The target is the copper resistance protein NlpE from Sutterella, possibly a single domain of it, and the binder is a nanobody. Residues are numbered straight along each sequence as shown.

Target sequence: MSFSKVLFAALFSVSLAAGAAETAHKDTGLEGHWSGVLLSQAEEAADAELSLDHYGCYALSVKKDRGIETGFFEVKNGRVLLKNSGGVVNREFEVGKDGKLHLLDAEGKPLVMAAENCCSLYKD

Starting nanobody: EVQLVESGGGLVQAGGSLRLSCAASGRGFSDYTMGWFRQAPGKERTFVARILASDGSTYYADSVKGRFTISRDNAKNTVYLQMNSLKPEDTAIYYCAAVRGNGYVITAKYWGQGTQVTVSS

The two are predicted to dock like this:
């Protein structure tokens, strides 16, 4: 079992505690573990792993970043929005017909950096 | 629409310091993540620093960590880049850019015209 899958499983447990007051979440079909290449906070392409849990919480690990990004996710109109605790969108993805999550730019268009094999996630 | 004007570039000796400013016009400056990119002669534009709209968190390219500091003043609609311990390899045109929310500056629609920084050895 990869180190990242163990880490995300632990974060699922922490998300349970963090989301104790929110009870009205229904599954989106996207819950689980996702892997691929995204941009780090210093805007470099890097291996990434995303966990979407059944309580509406996410955990994101990007190899070149320190720590784990956590928050809430929302799925609507074929989009996945990762939000901080204040409701500000940290990242937005389009759910592709290929079954991948494609990172979107600020104008809602897929961000593609083909030479870096960025920027999408596949479900594990 | 956001318009961006960089200033503060110039010629400086290696080991010296320089502060760049980027004045923004338009509405909603506080909703924009701001950043700096630079382009050396014959090279691609590369990331320097980013400051988030939501909480002011800062991120830097490895080549400038510990030497450069990005900051913002929302009351003045201005973002700054304090550059210390300058090296000849920092010589470039420095561009300011803006993107809504916590987005990546590399995808920004709004860019300044740039300000030249030249570091002599």
């Amino acid at each position: 079992m990869s180190f990242s899958k163990v880490l995300f499983a632990a974060l699922f447990s922490v998300s349970l505690a963090a989301g104790a007051a929110e009870t009205a979440h229904k599954d989106t079909g996207l819950e689980g573990h996702w892997s691929g290449v995204l941009l780090s906070q210093a805007e470099e392409a890097a291996d990434a792993e995303l966990s979407l849990d059944h309580y509406g919480c996410y955990a994101l690990s990007v190899k070149k970043d320190r720590g784990i990004e956590t928050g809430f996710f929302e799925v609507k109109n074929g989009r996945v929005l990762l939000k901080n605790s204040g409701g500000v969108v940290n990242r937005e993805f389009e759910v592709g017909k290929d079954g991948k999550l494609h990172l979107l730019d600020a104008e809602g268009k897929p961000l593609v950096m083909a030479a870096e094999n960025c920027c999408s996630l596949y479900k594990d | 629409e956001v318009q961006l004007v960089e200033s503060g570039g110039g010629l400086v000796q290696a080991g010296g310091s320089l502060r760049l400013s980027c004045a923004a016009s338009g509405r909603g400056f506080s909703d924009y993540t701001m950043g700096w990119f630079r382009q050396a002669p014959g090279k691609e534009r590369t990331f320097v620093a980013r400051i988030l709209a939501s909480d002011g968190s800062t991120y830097y390219a490895d080549s400038v960590k510990g030497r450069f500091t990005i900051s913002r003043d929302n009351a003045k609609n201005t973002v700054y880049l304090q550059m210390n311990s300058l090296k000849p390899e920092d010589t470039a045109i420095y561009y300011c850019a803006a993107v809504r929310g916590n987005g990546y500056v590399i995808t920004a629609k709004y860019w300044g015209q740039g300000t030249q920084v030249t570091v002599s050895s």

The structures and outcomes below are all computed, not measured: each effect is read from a predicted complex and how convincing its interface looks.

In the starting model, the nanobody lies across target strands and loops using CDR2, CDR3 and a little framework. In CDR2, Arg50 forms a salt bridge with target Glu43 and hydrogen bonds to the side chain and backbone of target Gln41; Tyr59 also rests on Gln41, and Ser54 meets target Val88. In CDR3, Tyr104 lies over target Leu39 and Glu43 and hydrogen-bonds to Arg91 and to the backbone of Leu39. The backbones of Val105 and Ile106 hydrogen-bond to Glu43, Asn102 hydrogen-bonds to target Asn90, Thr107 touches target Asp105 and Leu111, and Lys109 pairs with target Glu107. Framework Phe47 covers target Ala42 and Glu43, while Asp62 sits near the like-charged Glu44. This is the first reference.

Classify the effect of p.Lys109Asn on interface affinity: enhancing, neutral, or detrimental?

Prediction: Neutral. The reference stays. Lys109, late in CDR3, gives up its salt bridge with target Glu107, and Asn109 makes only slight contact with Ala106 and Glu107. That charge pair probably contributes little here.

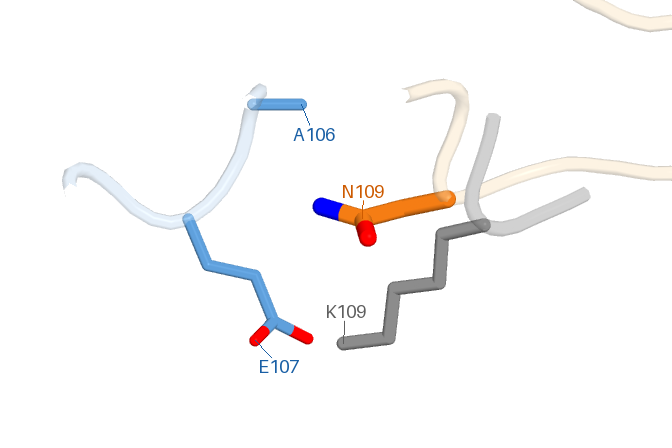
p.Lys109Asn, with the old side chain in gray, the new one in orange, and target Ala106 and Glu107 in blue. Dashes in these pictures mark polar contacts in a single prediction; the text follows the consensus of the predictions, so the two can differ.

Is the binding of the binder to the target lower or higher after p.Arg50Tyr, p.Tyr104Phe and p.Ile106Leu together?

Prediction: Much lower. The reference stays. The model finds no dependable placement for this mutant, so its new contacts cannot be read. At stake are the salt bridge and hydrogen bonds of Arg50, the hydrogen bonds of Tyr104, and the contact of Ile106 with target Glu43. Tyrosine cannot replace arginine's positive charge, a likely handicap beside Glu43, but the three mutations are not separated.

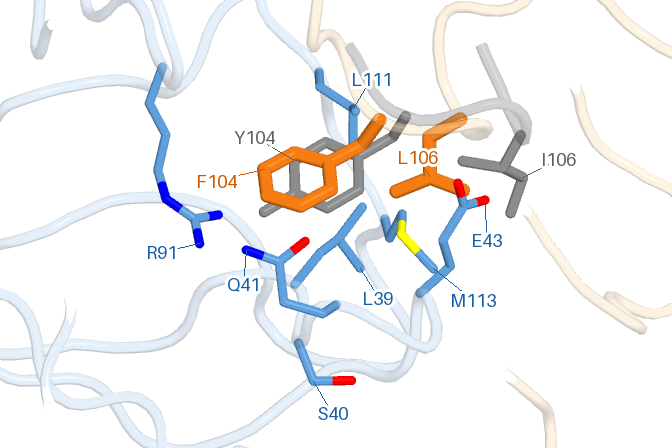
p.Tyr104Phe and p.Ile106Leu, laid onto the earlier design's pose, near target Leu39, Ser40, Gln41, Glu43, Arg91, Leu111 and Met113.

Is the p.Arg100Ser, p.Val105Ala, p.Lys109Arg variant a weaker or stronger partner for the target?

Prediction: Weaker, it appears. The reference stays. All three mutations are in CDR3, and the pose shifts. Ala105 loses the backbone hydrogen bond to target Glu43, Arg109 keeps only a faint contact with Ala106 in place of the salt bridge, and residue 100 is peripheral before and after. Asn102 also loses its hydrogen bond to Asn90. New contacts from Leu52 and Tyr59 do not make up the difference, and no single mutation can be blamed.

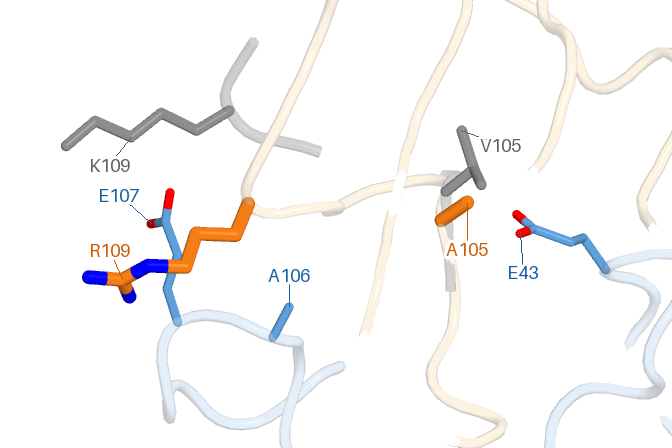
p.Val105Ala and p.Lys109Arg, with target Glu43, Ala106 and Glu107.

Classify the effect of p.Asn102Asp on interface affinity: enhancing, neutral, or detrimental?

Prediction: Detrimental. The reference stays. In CDR3, Asn102 hydrogen-bonds to target Asn90; Asp102 merely grazes it, and the pose moves. The likely reason is that a negatively charged side chain suits this spot less well than a neutral amide of nearly the same size.

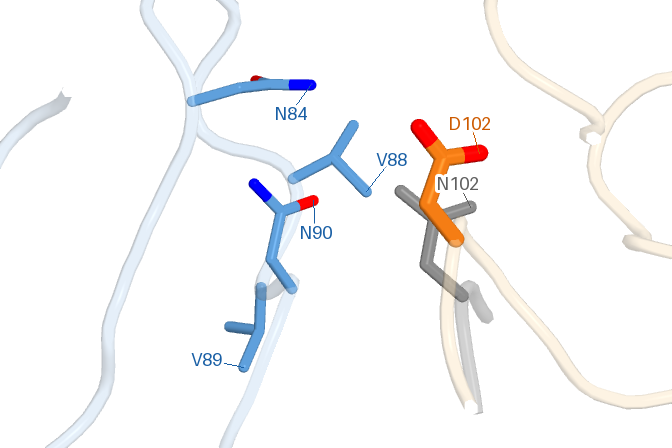
p.Asn102Asp, with target Asn84, Val88, Val89 and Asn90.

Is the binding of the binder to the target lower or higher after p.Val105Leu, p.Ile106Tyr and p.Lys109Asp together?

Prediction: Much lower. The reference stays. Leu105 and Tyr106 both keep their backbone hydrogen bonds to target Glu43, but the side chain at 106 now leans on Leu111 instead of Glu43. Asp109 sits near Glu107, negative beside negative, which plausibly hurts. The pose also shifts, Arg50 no longer rests against Glu43, and Asn102 touches Asn90 without its hydrogen bond. The shares of the three mutations remain unknown.

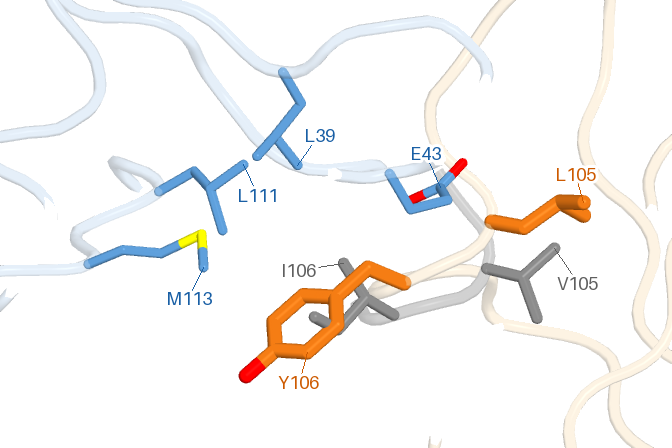
p.Ile106Tyr and p.Val105Leu, with target Leu39, Glu43, Leu111 and Met113.

Is the p.Ser54Phe, p.Tyr59Ile, p.Tyr104Ile variant a weaker or stronger partner for the target?

Prediction: Much weaker, it appears. The reference stays. In CDR2, Phe54 still meets target Val88, and Ile59 touches Gln41 and Ala42. In CDR3, Ile104 still covers Leu39 and Glu43 but, having no polar group, drops both of tyrosine's hydrogen bonds. Arg50 also loses its packing against Glu43. Which change drives the large fall is unresolved.

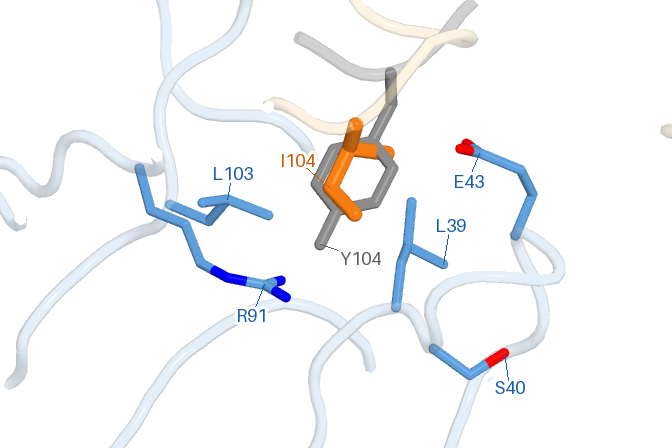
p.Tyr104Ile, with target Leu39, Ser40, Glu43, Arg91 and Leu103.

Classify the effect of p.Arg50Tyr, p.Tyr59Arg and p.Tyr104Trp together on interface affinity: enhancing, neutral, or detrimental?

Prediction: Strongly detrimental. The reference stays. The binder has no trustworthy position in this model, so nothing can be said of what Tyr50, Arg59 or Trp104 would touch. The mutant gives up Arg50, whose positive charge answers target Glu43, and that may weigh heavily; the two other mutations could contribute as well.

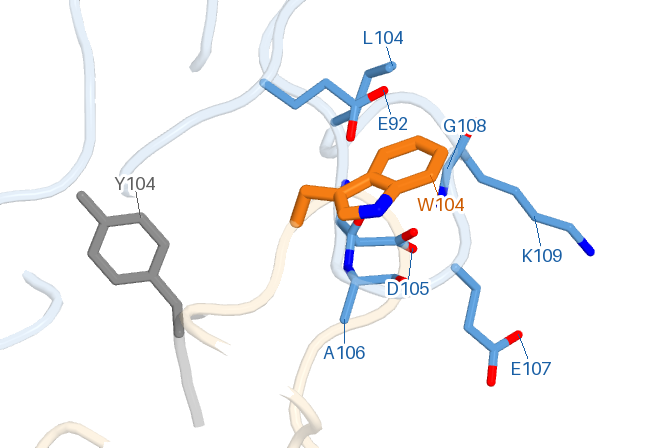
p.Tyr104Trp, laid onto the earlier design's pose, near target Glu92, Leu104, Asp105, Ala106, Glu107, Gly108 and Lys109.

Is the binding of the binder to the target lower or higher after p.Tyr104Lys?

Prediction: Higher. This mutant becomes the reference. The contacts do not readily explain it: Lys104 still lies over target Leu39 and Glu43, but it loses tyrosine's hydrogen bonds and sits near the like-charged Arg91. Ile106 and Thr107 each lose a contact too. On the other side, Asn102 gains a backbone-to-backbone hydrogen bond with Val89 and packs against Asn90, which may offset the losses.

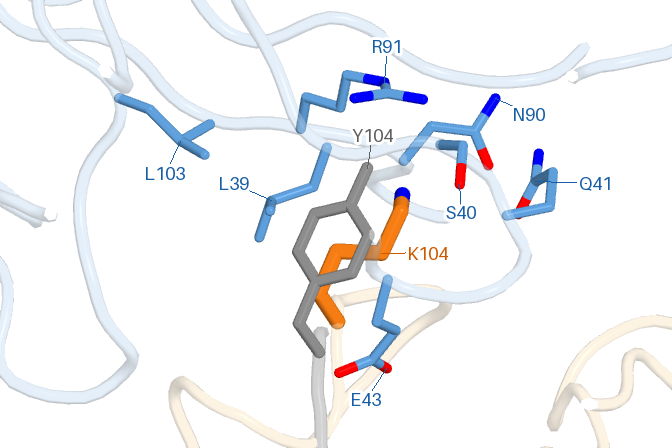
p.Tyr104Lys, with target Leu39, Ser40, Gln41, Glu43, Asn90, Arg91 and Leu103.

Is the p.Ala108Gln variant a weaker or stronger partner for the target?

Prediction: Much weaker, it appears. The reference, with Lys104, stays. Ala108 in CDR3 only brushes target Ala106, yet the mutant no longer yields a reliable pose. Glutamine is much larger than alanine, so a lack of room is a reasonable inference, though no new contact is available to confirm it.

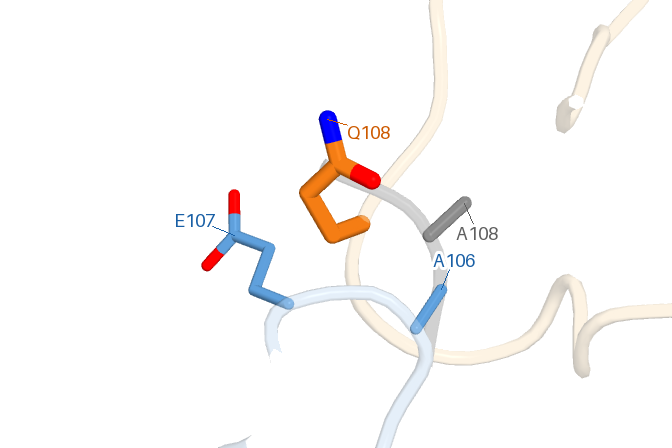
p.Ala108Gln, with target Ala106 and Glu107.

Classify the effect of p.Val99Ile, p.Lys104Phe and p.Thr107Gly together on interface affinity: enhancing, neutral, or detrimental?

Prediction: Enhancing. This mutant becomes the reference. All three mutations are in CDR3. Ile99 rests more firmly on target Ala106 than Val99 did. Phe104 covers Leu39, Glu43 and Arg91, removing the like charge that Lys104 placed near Arg91, which may help. Gly107 gives up the side-chain contact with Asp105 but keeps its backbone-to-backbone hydrogen bond with Ala106, and Ile106 again packs against Glu43. The credit belongs to the set, not to any one member.

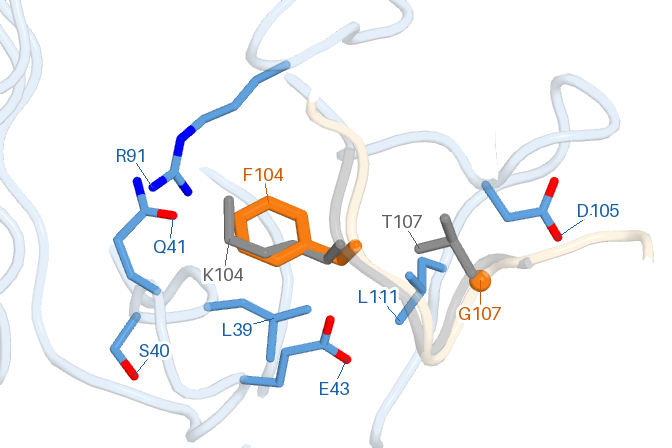
p.Lys104Phe and p.Thr107Gly, with target Leu39, Ser40, Gln41, Glu43, Arg91, Asp105 and Leu111.

Is the binding of the binder to the target lower or higher after p.Tyr59Phe?

Prediction: Neither; essentially the same. The reference stays. Tyr59 and Phe59 both lie against target Gln41 from CDR2. The two differ only by a hydroxyl, which seems to add little here.

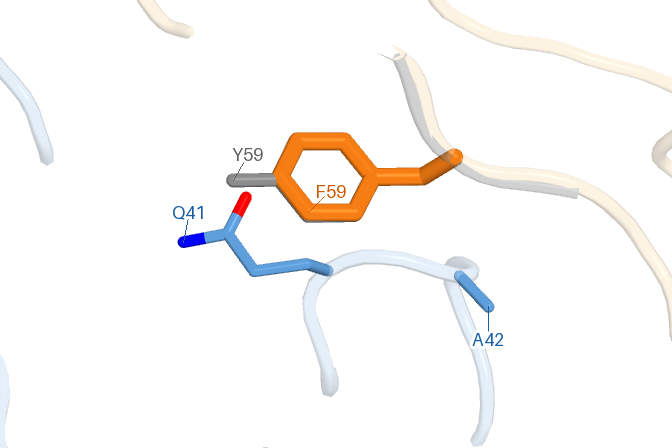
p.Tyr59Phe, with target Gln41 and Ala42.

Is the p.Gly107Met variant a weaker or stronger partner for the target?

Prediction: Weaker, it appears. The reference keeps Gly107. Met107 reaches target Leu103, Asp105 and Leu111, but the backbone hydrogen bond with Ala106 disappears, as do the contacts of Ile106 with Met113 and Lys109 with Glu107. The bulkier side chain probably disturbs its surroundings more than its own contacts repay.

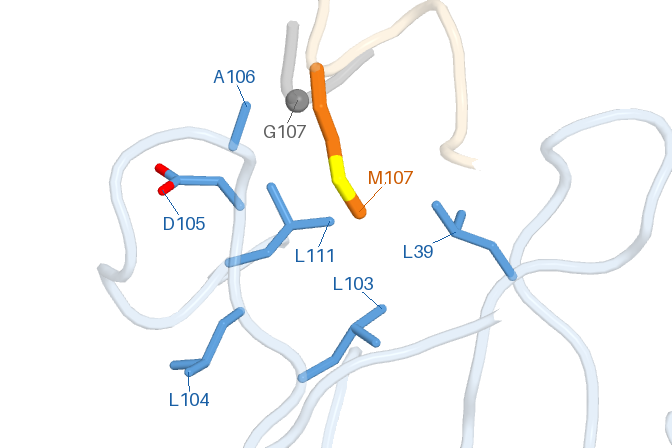
p.Gly107Met, with target Leu39, Leu103, Leu104, Asp105, Ala106 and Leu111.

Classify the effect of p.Arg50Ser, p.Ile99Phe and p.Phe104Asn together on interface affinity: enhancing, neutral, or detrimental?

Prediction: Strongly detrimental. The reference stays. The complex is not placed with any confidence. Ser50 is too short and uncharged to stand in for Arg50 at target Glu43, and Asn104 is a small polar replacement for a broad aromatic ring. Either could matter, as could Phe99; the mutant does not tell them apart.

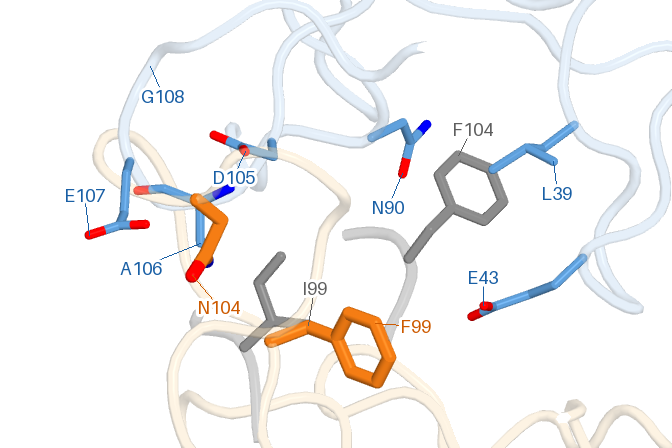
p.Phe104Asn and p.Ile99Phe, laid onto the earlier design's pose, near target Leu39, Glu43, Asn90, Asp105, Ala106, Glu107 and Gly108.

Is the binding of the binder to the target lower or higher after p.Arg50Glu?

Prediction: Much lower. The reference stays. This mutation stands alone, so the loss belongs to position 50. Arginine's salt bridge with target Glu43 cannot survive a switch to negative charge, and repulsion between the two glutamates is the likely reason that no credible pose emerges.

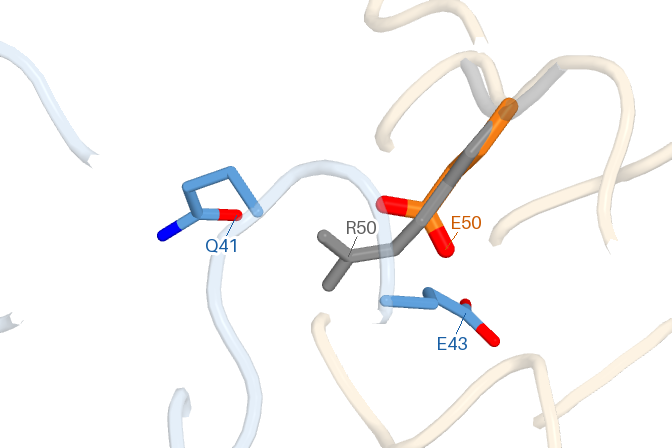
p.Arg50Glu, laid onto the earlier design's pose, near target Gln41 and Glu43.

Is the p.Ile99Thr, p.Phe104Tyr, p.Ile106Val variant a weaker or stronger partner for the target?

Prediction: Weaker, it appears. The reference stays. Tyr104 regains hydrogen bonds to Arg91 and the Leu39 backbone and touches more of the target, while Val106 keeps its backbone hydrogen bond to Glu43. Against that, Thr99 scarcely reaches Ala106, and Gly107 loses its backbone hydrogen bond there. These losses may outweigh the gains, but the contacts do not settle which mutation is responsible.

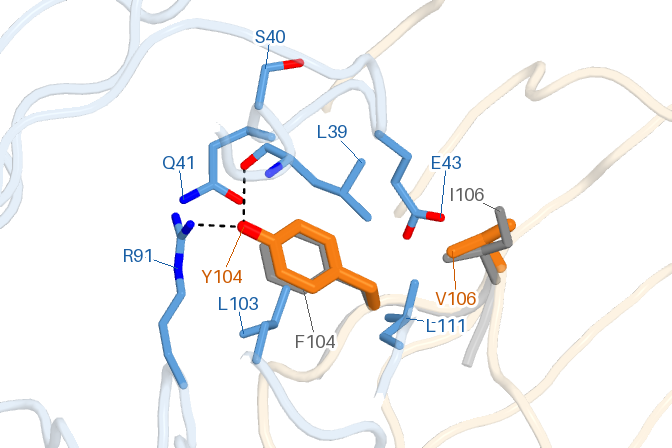
p.Phe104Tyr and p.Ile106Val, with target Leu39, Ser40, Gln41, Glu43, Arg91, Leu103 and Leu111.

The best design is therefore the mutant that brought in Ile99, Phe104 and Gly107 together, predicted to be far better than the starting nanobody.

Final nanobody: EVQLVESGGGLVQAGGSLRLSCAASGRGFSDYTMGWFRQAPGKERTFVARILASDGSTYYADSVKGRFTISRDNAKNTVYLQMNSLKPEDTAIYYCAAIRGNGFVIGAKYWGQGTQVTVSS

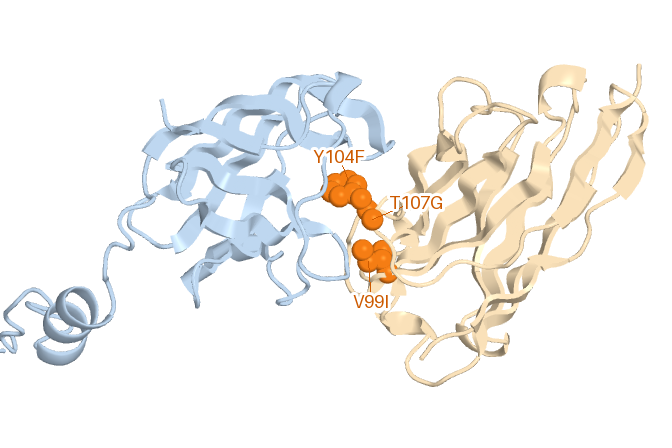
The whole final complex, target in pale blue and binder in pale orange, with the side chains that differ from the start as orange spheres.

What does this target want from a binder? The predictions favor, above all, a positive charge at position 50 facing target Glu43 and Gln41. Arg50Glu alone is ruinous, and every group that replaces Arg50 also fails badly.

At 102 they favor the neutral amide of asparagine beside target Asn90; aspartate alone is worse. At 104, lysine alone improves on tyrosine, and phenylalanine does better still in company with Ile99 and Gly107. Isoleucine, tryptophan and asparagine appear there only in failing groups, so their own effects are unproven.

Small residues suit the end of CDR3: methionine at 107 and glutamine at 108 each hurt alone. Isoleucine at 99 belongs to the best set, though its own share is unknown. Valine 105 and isoleucine 106 offer backbone hydrogen bonds to Glu43, and every group that alters either one does worse, so leaving them alone is the cautious choice.

Some positions are forgiving. Position 59 accepts tyrosine or phenylalanine, and 109 tolerates losing its lysine to asparagine, although a negative charge near target Glu107 looks unwise. The broader lesson is that more contacts, or more hydrogen bonds, do not by themselves predict a better design.